# Fitting an antibody to a BrnT family toxin

We start with an antibody Fv that sits on its target, a bacterial BrnT family toxin, mainly through the three CDR loops of its heavy chain. Every structure and outcome here is a computed prediction, not a laboratory measurement.

The target: MRKHGVDFADAATIFDDPLAVTVPDEGTEESRFVTIGSDAQARVLVVVYVWRDVRIRIISARRASRSEWRQYEG

The starting design: VH: QVQLVQSGSEVKKPGASVKVSCKASGYTFLLYPLSWVRQAPGQGLEWMGWINPMIGKAKYGNNLQGRVTVTTDTSTATAYMEVRSLTSDDTAVYYCARHDGEVEGYTLSVWGQGTLVTVSS VL: DVVMTQSPLSLPVTLGQPASISCRSSQSFLDSNGNTYLNWFQQRPGQSPRRLIYKASTRASGVPDRFSGSGSGTTFTLKISRVEAEDVGIYYCMQGSQGQITFGQGTKVEIK

The two are predicted to dock like this:
């Protein structure tokens, strides 16, 4: 459950960030989403996931780039 | 601080409809699907359905005969559950319950206080 | 159609003694990591249900350590190591699969 040095369990904590920004990831798979948020360690992460009914399955998690961090800042 | 607060008790006649509300607070509404669960007097818990507000998808229990509709209003962070064509068998306490934002499973971490619906002639 | 069967349905217990509740599912449920998603809830008289255990063995926040869950595949157990008066109520197992959620019938725990 690790990709790009980010443990998916740690990455999941971004969903508790009230400032997280979520956009659909159109054009690949049904119901894929991207959320940019701050995890419990105060890292700004980019997490790609799908919904399975009422559950989230994380596909990838990594630290945000400069442009993605700008998107998080607004 | 995560809370689910439901609308008050209702008394209905057979054949009517009832719509129960569930107001969520203390979390990001779109990120956490909600289930509705009912309990007839002296009986066990019966799952009625869930709604996932982010993807606009709902599923229902097989024994509900198409009489149940769940919806959300994201602007007010409120979920609704409607039962149509009521009979006395629909007398129950109706609960909303939030699915945990867990990556790995079905669970119901926070429950509303319940709404008693009584169907009598 | 998943059926969740609890036993016993009624469990009179002596204060300070252990208690055990069984839950059997008609189908085995495993996630992509081989973990089993079995929940246990407690409903005290006049109250809403409260989550005790999820993922078969993980205690929810604020649940005393006298409660433990175990099992895998189709058979699961909730144990109370030393029953206290506040443990009176109805206990339910629950599992979800394929977008459906199923509760067991409930086990009523009362002090004898």
């Amino acid at each position: 459950m690790r990709k790009h040095g980010v443990d998916f369990a740690d990455a999941a904590t971004i969903f508790d960030d009230p400032l997280a920004v979520t956009v659909p990831d159109e054009g690949t798979e049904e119901s894929r989403f991207v959320t940019i948020g701050s995890d419990a360690q105060a890292r700004v992460l980019v997490v790609v996931y799908v919904w399975r009914d009422v559950r989230i399955r994380i596909i990838s998690a990594r630290r945000a780039s400069r442009s993605e961090w700008r998107q998080y800042e607004g | 601080q995560v809370q689910l607060v439901q609308s008050g008790s209702e008394v209905k006649k057979p054949g009517a409809s009832v719509k129960v509300s569930c107001k969520a607070s203390g979390y990001t509404f779109l990120l956490y699907p909600l289930s509705w669960v009912r309990q007839a007097p002296g009986q066990g818990l019966e799952w009625m359905g869930w709604i996932n507000p982010m993807i606009g998808k709902a599923k229902y229990g097989n024994n509900l005969q198409g009489r149940v509709t769940v919806t959300t209003d994201t602007s007010t962070a409120t979920a609704y559950m409607e039962v149509r064509s009521l009979t006395s068998d629909d007398t129950a306490v109706y609960y909303c319950a939030r699915h945990d934002g867990e990556v790995e499973g079905y669970t119901l971490s926070v429950w509303g206080q319940g709404t008693l619906v009584t169907v009598s002639s | 159609d998943v059926v969740m069967t609890q036993s016993p349905l009624s469990l009179p217990v002596t204060l300070g003694q252990p208690a055990s509740i069984s839950c059997r599912s008609s189908q085995s449920f495993l996630d992509s990591n081989g973990n089993t998603y079995l929940n246990w809830f407690q409903q005290r008289p006049g109250q809403s249900p409260r989550r005790l255990i999820y993922k078969a063995s993980t205690r929810a926040s604020g649940v005393p350590d006298r409660f433990s869950g175990s099992g895998s595949g189709t058979t699961f157990t909730l144990k109370i190591s030393r029953v206290e008066a506040e443990d009176v109520g109805i206990y339910y197992c629950m599992q979800g699969s394929q977008g459906q959620i199923t509760f067991g019938q409930g086990t009523k725990v009362e002090i004898k």

Numbering runs sequentially along each chain, and binder residues are marked heavy or light. Heavy P33, W50, N52, M54 and I55 gather around the target's W51, D53 and V54, while heavy K57 and K59 form salt bridges to target D53. In CDR-H1, heavy L31 and Y32 meet the helical target residues F15 and D16. This design is our first template, meaning the best so far, from which each mutant is made.

## 1. Heavy N52L + heavy G105A + light Y37E

Heavy N52 rests on target W51 and hydrogen-bonds to the D53 backbone. Heavy G105 and light Y37 only graze target R55.

Compared with the template, these edits produce looser predicted binding. No reliable pose emerges, but leucine cannot make asparagine's side-chain hydrogen bond, which may contribute.

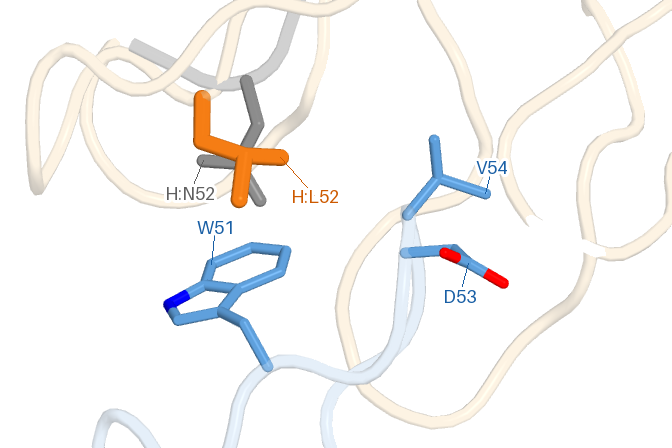
Heavy N52L beside target W51, D53 and V54, with the old side chain gray, the new one orange and target residues blue. Throughout, dashed lines are the polar contacts of just the one model drawn; the text counts only contacts that most of the models share.

## 2. Heavy P33L + heavy V103D + light G99L

Heavy P33 nestles against target W51 and V54, heavy V103 contacts target I58, and light G99 brushes target D53.

The result is a predicted loss of affinity, with uncertain placement. Perhaps leucine fits the proline's space poorly, or aspartate is ill suited to a hydrophobic neighbour.

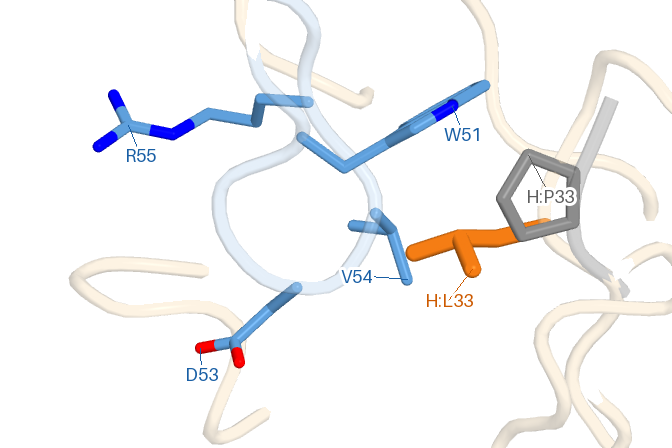
Heavy P33L, overlaid on the template's pose, near target W51 and V54.

## 3. Heavy M54L + I55E

Both original residues lie against target F33 and W51, and the methionine also reaches target T22.

This mutant should bind less tightly than the template. We have no dependable contacts to inspect, though a carboxylate against aromatic rings could shed water without gaining a partner.

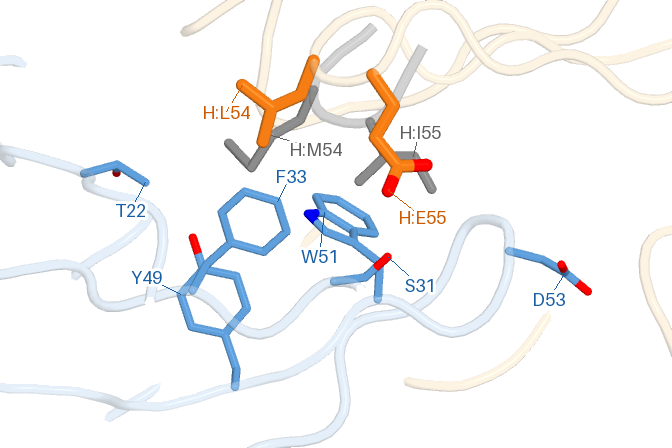
Heavy M54L + I55E, overlaid on the template's pose, near target T22, F33 and W51.

## 4. Heavy N52K + M54W + Y106M

Heavy N52 and M54 both touch target W51, while heavy Y106 leans on target V54 and R55.

According to the prediction, these edits make the binder worse at holding the target. The pose is unresolved; larger side chains around target W51 may crowd it.

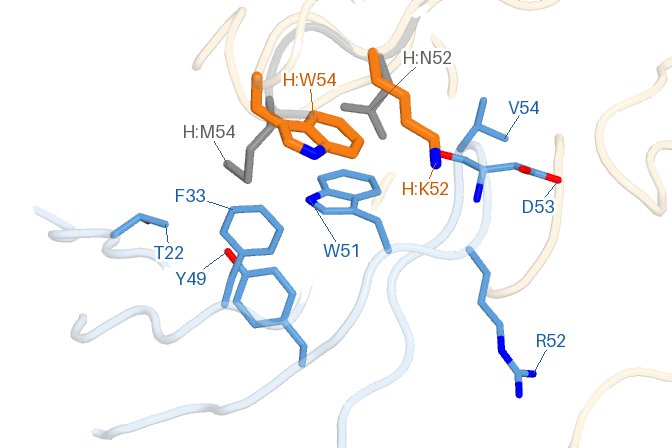
Heavy N52K + M54W, overlaid on the template's pose, near target F33, W51 and D53.

## 5. Heavy N52Q + G105N

Here the amide that bonds to the target D53 backbone moves out by one carbon, and the glycine skimming target R55 gains a side chain.

Against the template, the pair produces looser modelled binding and no trustworthy pose. Asparagine's exact reach may matter, although we cannot separate the two edits.

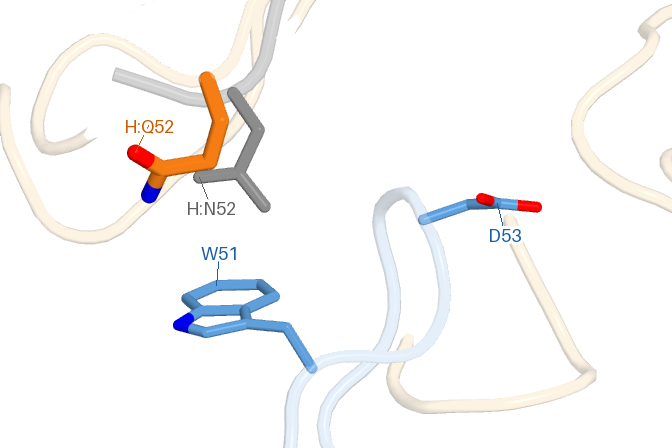
Heavy N52Q, overlaid on the template's pose, near target W51 and D53.

## 6. Heavy P33L + M54L + V103I

All three edits stay hydrophobic. The proline touches target W51 and V54, the methionine T22, F33 and W51, and the valine I58.

Predicted affinity falls, and the docking is uncertain. This suggests that side-chain shape matters here as well as hydrophobicity.

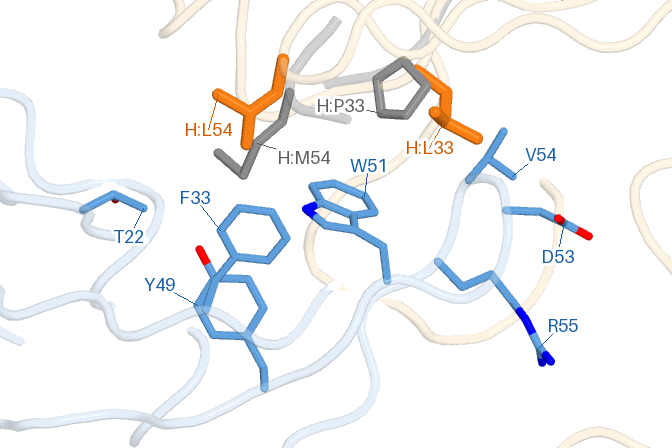
Heavy P33L + M54L, overlaid on the template's pose, near target F33, W51 and V54.

## 7. Heavy Y32R + I55K + V103L

Heavy Y32 hydrogen-bonds to target D16, heavy I55 covers target F33 and W51, and heavy V103 meets target I58.

We expect this mutant to bind less tightly than the template. Its contacts are unclear, but lysine at heavy 55, like glutamate earlier, may be an awkward charge beside aromatic rings.

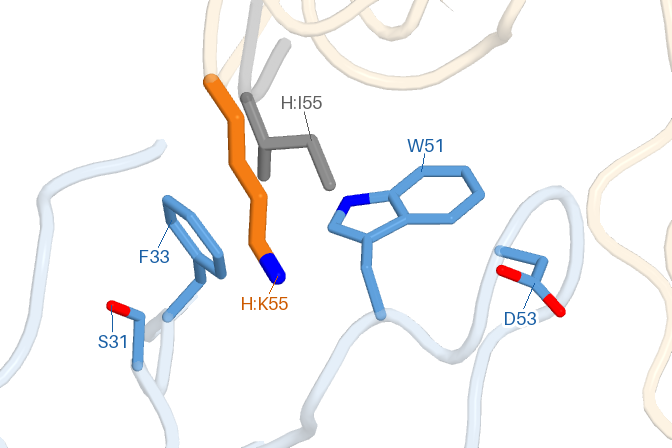
Heavy I55K near target F33, W51 and D53.

## 8. Heavy H99F + G101T

In CDR-H3, heavy H99 sits against target V54, and heavy G101 has no lasting contact.

According to the prediction, the pair makes the binder better at holding the target, so this becomes our template. Heavy F99 keeps the contact with target V54, while heavy T101 lies against target R55 and makes a backbone hydrogen bond to it. Phenylalanine plausibly suits valine better, and threonine may steady the loop.

The pose also shifts. Heavy T28 gains target F15 and D16, heavy M54 leaves target F33, and target D53 loses its bonds to heavy N52 and K57.

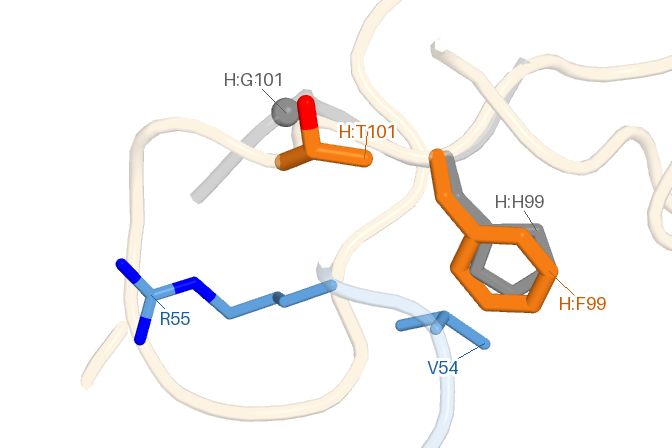
Heavy H99F + G101T near target V54 and R55, with the old binder overlaid on the new pose.

## 9. Heavy T28S + G105K

Heavy T28 now touches target F15 and hydrogen-bonds to D16. Heavy G105 brushes target V54 and R55.

Compared with the new template, these edits produce much looser predicted binding, without a dependable pose. Serine gives up a methyl group, and lysine may repel target R55; either could contribute.

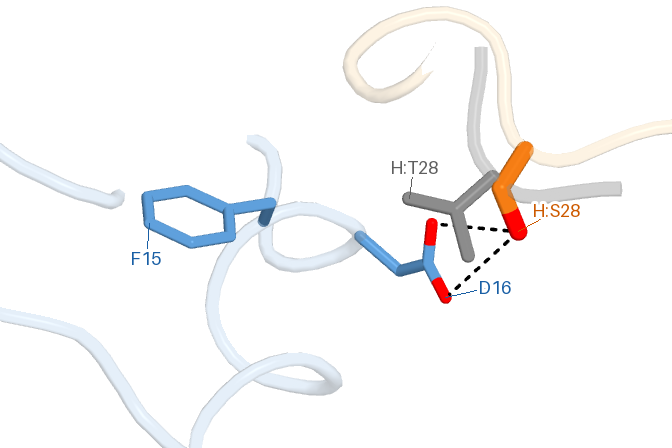
Heavy T28S near target F15 and D16.

## 10. Heavy P33S + G105A

The proline still fits against target W51 and V54, and the glycine lies at the edge of V54 and R55.

We get a large predicted loss of affinity and no settled placement. Serine, like leucine before it, may lack the compact, rigid shape that proline presents.

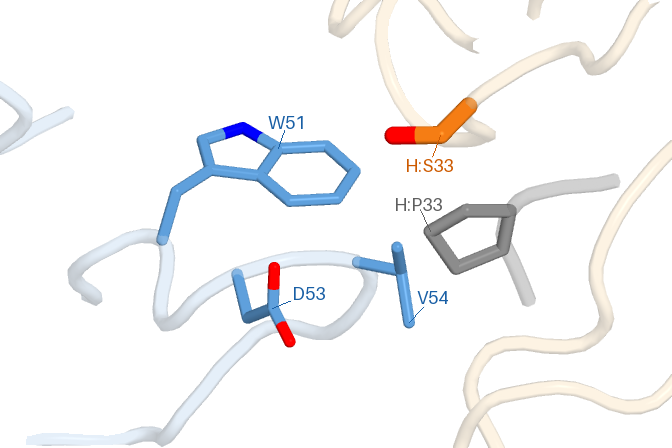
Heavy P33S near target W51, D53 and V54.

## 11. Heavy L30F + W50Q + N52E

The original residues rest on target F15, V54 and W51, respectively.

This mutant should bind far less tightly than the template. With no reliable structure, we can only infer that removing the broad tryptophan ring, or bringing an acid near target D53, is costly.

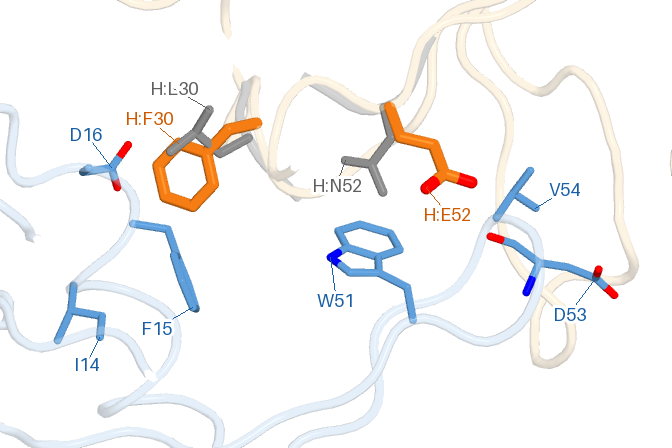
Heavy L30F + N52E, overlaid on the template's pose, near target F15, W51 and D53.

## 12. Heavy M54W + F99I + V103W

Heavy M54 now sits among target F15, Y49, W51 and I56. Heavy F99 contacts target V54, and heavy V103 grazes target R55.

The prediction makes this binder much worse at holding the target, and leaves its pose uncertain. Tryptophan may be too bulky for the methionine's space, though the other edits could share the blame.

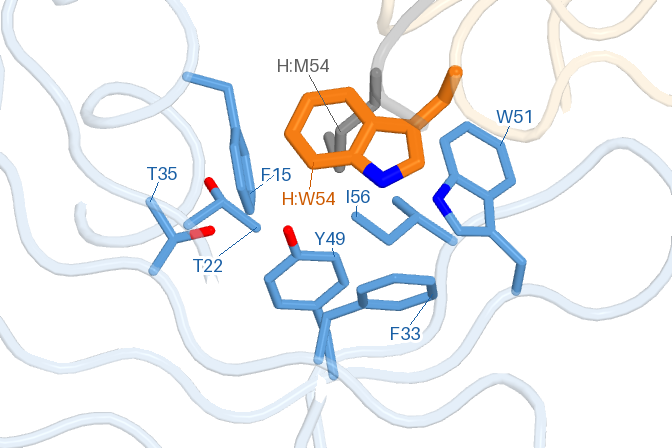
Heavy M54W among target F15, Y49, W51 and I56.

## 13. Heavy V103I + Y106R

Heavy V103 scarcely reaches target R55, whereas heavy Y106 lies on target D53 and V54 and hydrogen-bonds to D53.

Relative to the template, the pair produces much looser computed binding. No clear pose appears. Arginine might look attractive beside target D53, but it sacrifices the ring and could repel target R55.

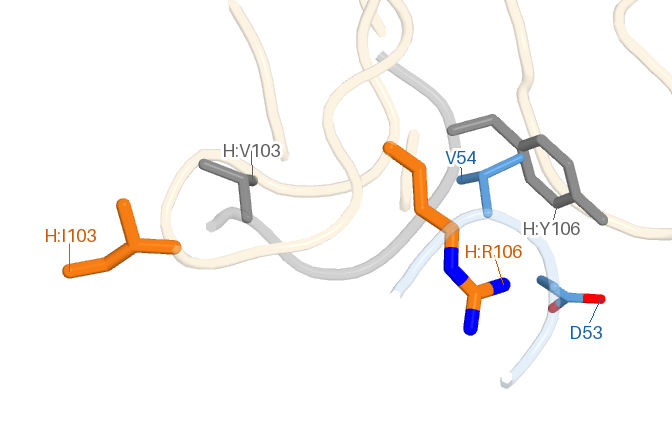
Heavy V103I + Y106R, overlaid on the template's pose, near target D53 and V54.

## 14. Heavy M54W + F99R

Again the methionine starts in the target's aromatic cluster, and the phenylalanine on target V54.

Predicted affinity drops sharply, with no credible placement. Crowding at heavy 54 remains a possible cause, as does a charge facing valine.

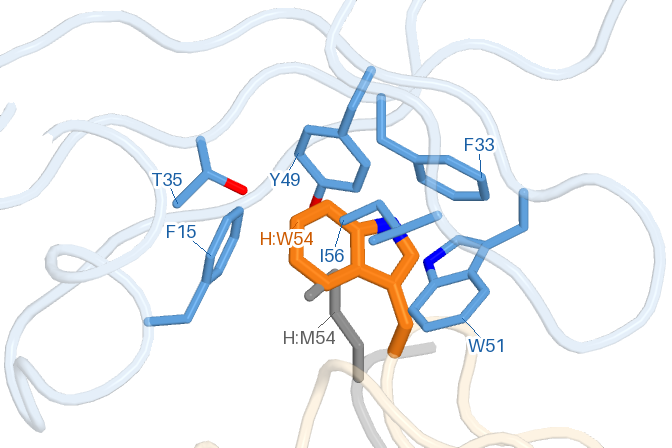
Heavy M54W, overlaid on the template's pose, near target F15, Y49 and W51.

## 15. Heavy M54Q + light G96D + light Q98N

Heavy M54 touches target F15, Y49, W51 and I56. Neither light-chain residue, both in CDR-L3, has a steady contact.

This mutant should bind more tightly than the template, and it takes over that role. Heavy Q54 lies against target F33 and W51 and hydrogen-bonds to Y49 and W51. Light D96 makes a salt bridge and a backbone hydrogen bond to target R55, which light N98 also touches.

Notice that tyrosine and tryptophan carry polar groups. Glutamine probably satisfies them at about methionine's size, though the new charge pair may matter as much. The pose shifts too: heavy Y32 gains target F15, and heavy T28 trades target F15 and D16 for the D17 backbone.

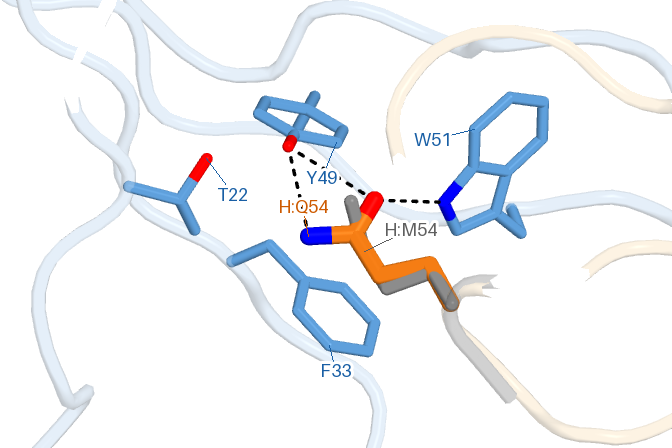
Heavy M54Q near target F33, Y49 and W51, with the old binder overlaid on the new pose.

## 16. Heavy Y32H + D100R + G105D

Heavy Y32 rests on target F15 and hydrogen-bonds to both F15 and D16. Heavy D100 and G105 make no persistent contact.

According to the prediction, these edits make the binder far better at holding the target, and all three carry forward. Heavy H32 keeps the packing and backbone bond with target F15, heavy R100 forms a salt bridge to target D16, and heavy D105 finds no steady partner.

Elsewhere, heavy T101 settles onto target F15 and W51, and heavy Q54 onto target Y49, while target R55 loses light Y37 and its backbone bond with light D96. The charge reversal facing target D16 is a likely contributor, but no mutant isolates it.

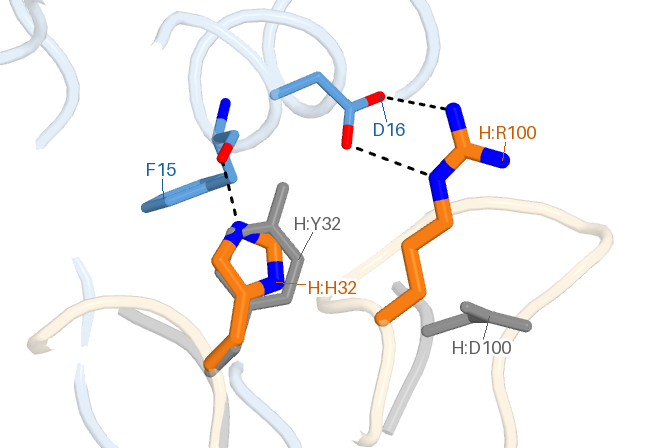
Heavy Y32H + D100R near target F15 and D16.

## 17. Heavy T28S + E102I + V103T

Heavy T28 hydrogen-bonds to the target backbone at D17 and P18. Heavy E102 skims target A12, and heavy V103 has no stable partner.

These edits produce roughly equivalent predicted binding, so the template stays. Heavy S28 only brushes target D17, P18 and A20, heavy I102 rests on target D16, and heavy T103 grazes target R55 and I56. New packing may offset the lost bonds, or these positions may matter little.

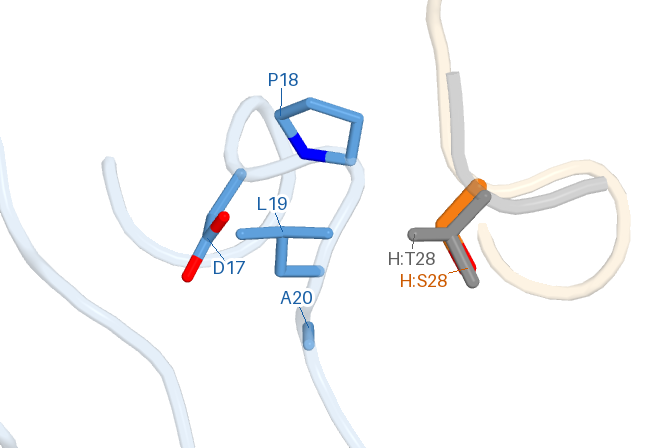
Heavy T28S near target D17, P18 and A20.

## What this target wants

Our best design is mutant 16, predicted to bind far better than the start. It carries heavy Y32H + M54Q + H99F + D100R + G101T + G105D and light G96D + Q98N.

Its sequence: VH: QVQLVQSGSEVKKPGASVKVSCKASGYTFLLHPLSWVRQAPGQGLEWMGWINPQIGKAKYGNNLQGRVTVTTDTSTATAYMEVRSLTSDDTAVYYCARFRTEVEDYTLSVWGQGTLVTVSS VL: DVVMTQSPLSLPVTLGQPASISCRSSQSFLDSNGNTYLNWFQQRPGQSPRRLIYKASTRASGVPDRFSGSGSGTTFTLKISRVEAEDVGIYYCMQDSNGQITFGQGTKVEIK

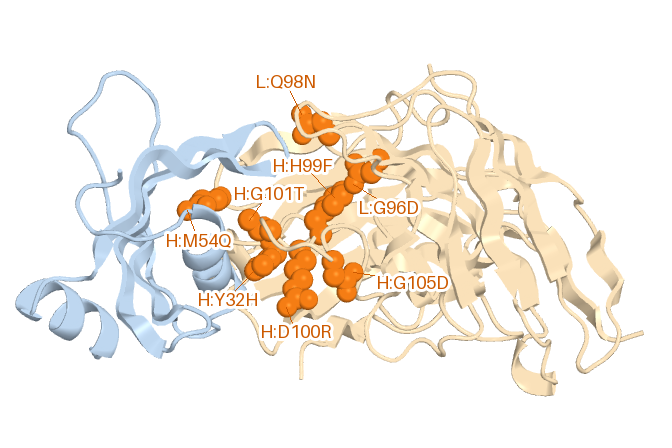
The whole final complex, with the target pale blue, the binder pale orange and side chains that differ from the start as orange spheres.

The predictions favor a close fit around target W51, D53 and V54. That means compact heavy P33, aromatic heavy W50 and F99, hydrophobic heavy I55 and the short amide of heavy N52. Glutamine at heavy 54 adds hydrogen bonds to target Y49 and W51.

They also favor positive charges facing the target's acids: heavy K57 and K59 at target D53, and heavy R100 at target D16. Heavy L31, H32 and T101 cover target F15, heavy T28 bonds to the adjoining target loop, and the tyrosine at heavy 106 lies against target R55. The heavy chain carries this final interface.

Because the edits come in groups, our cautions are inferences. The predictions disfavor replacing heavy P33, N52 or Y106, putting tryptophan at heavy 54, and placing charges at heavy 55 or 99, where the target offers a hydrophobic surface.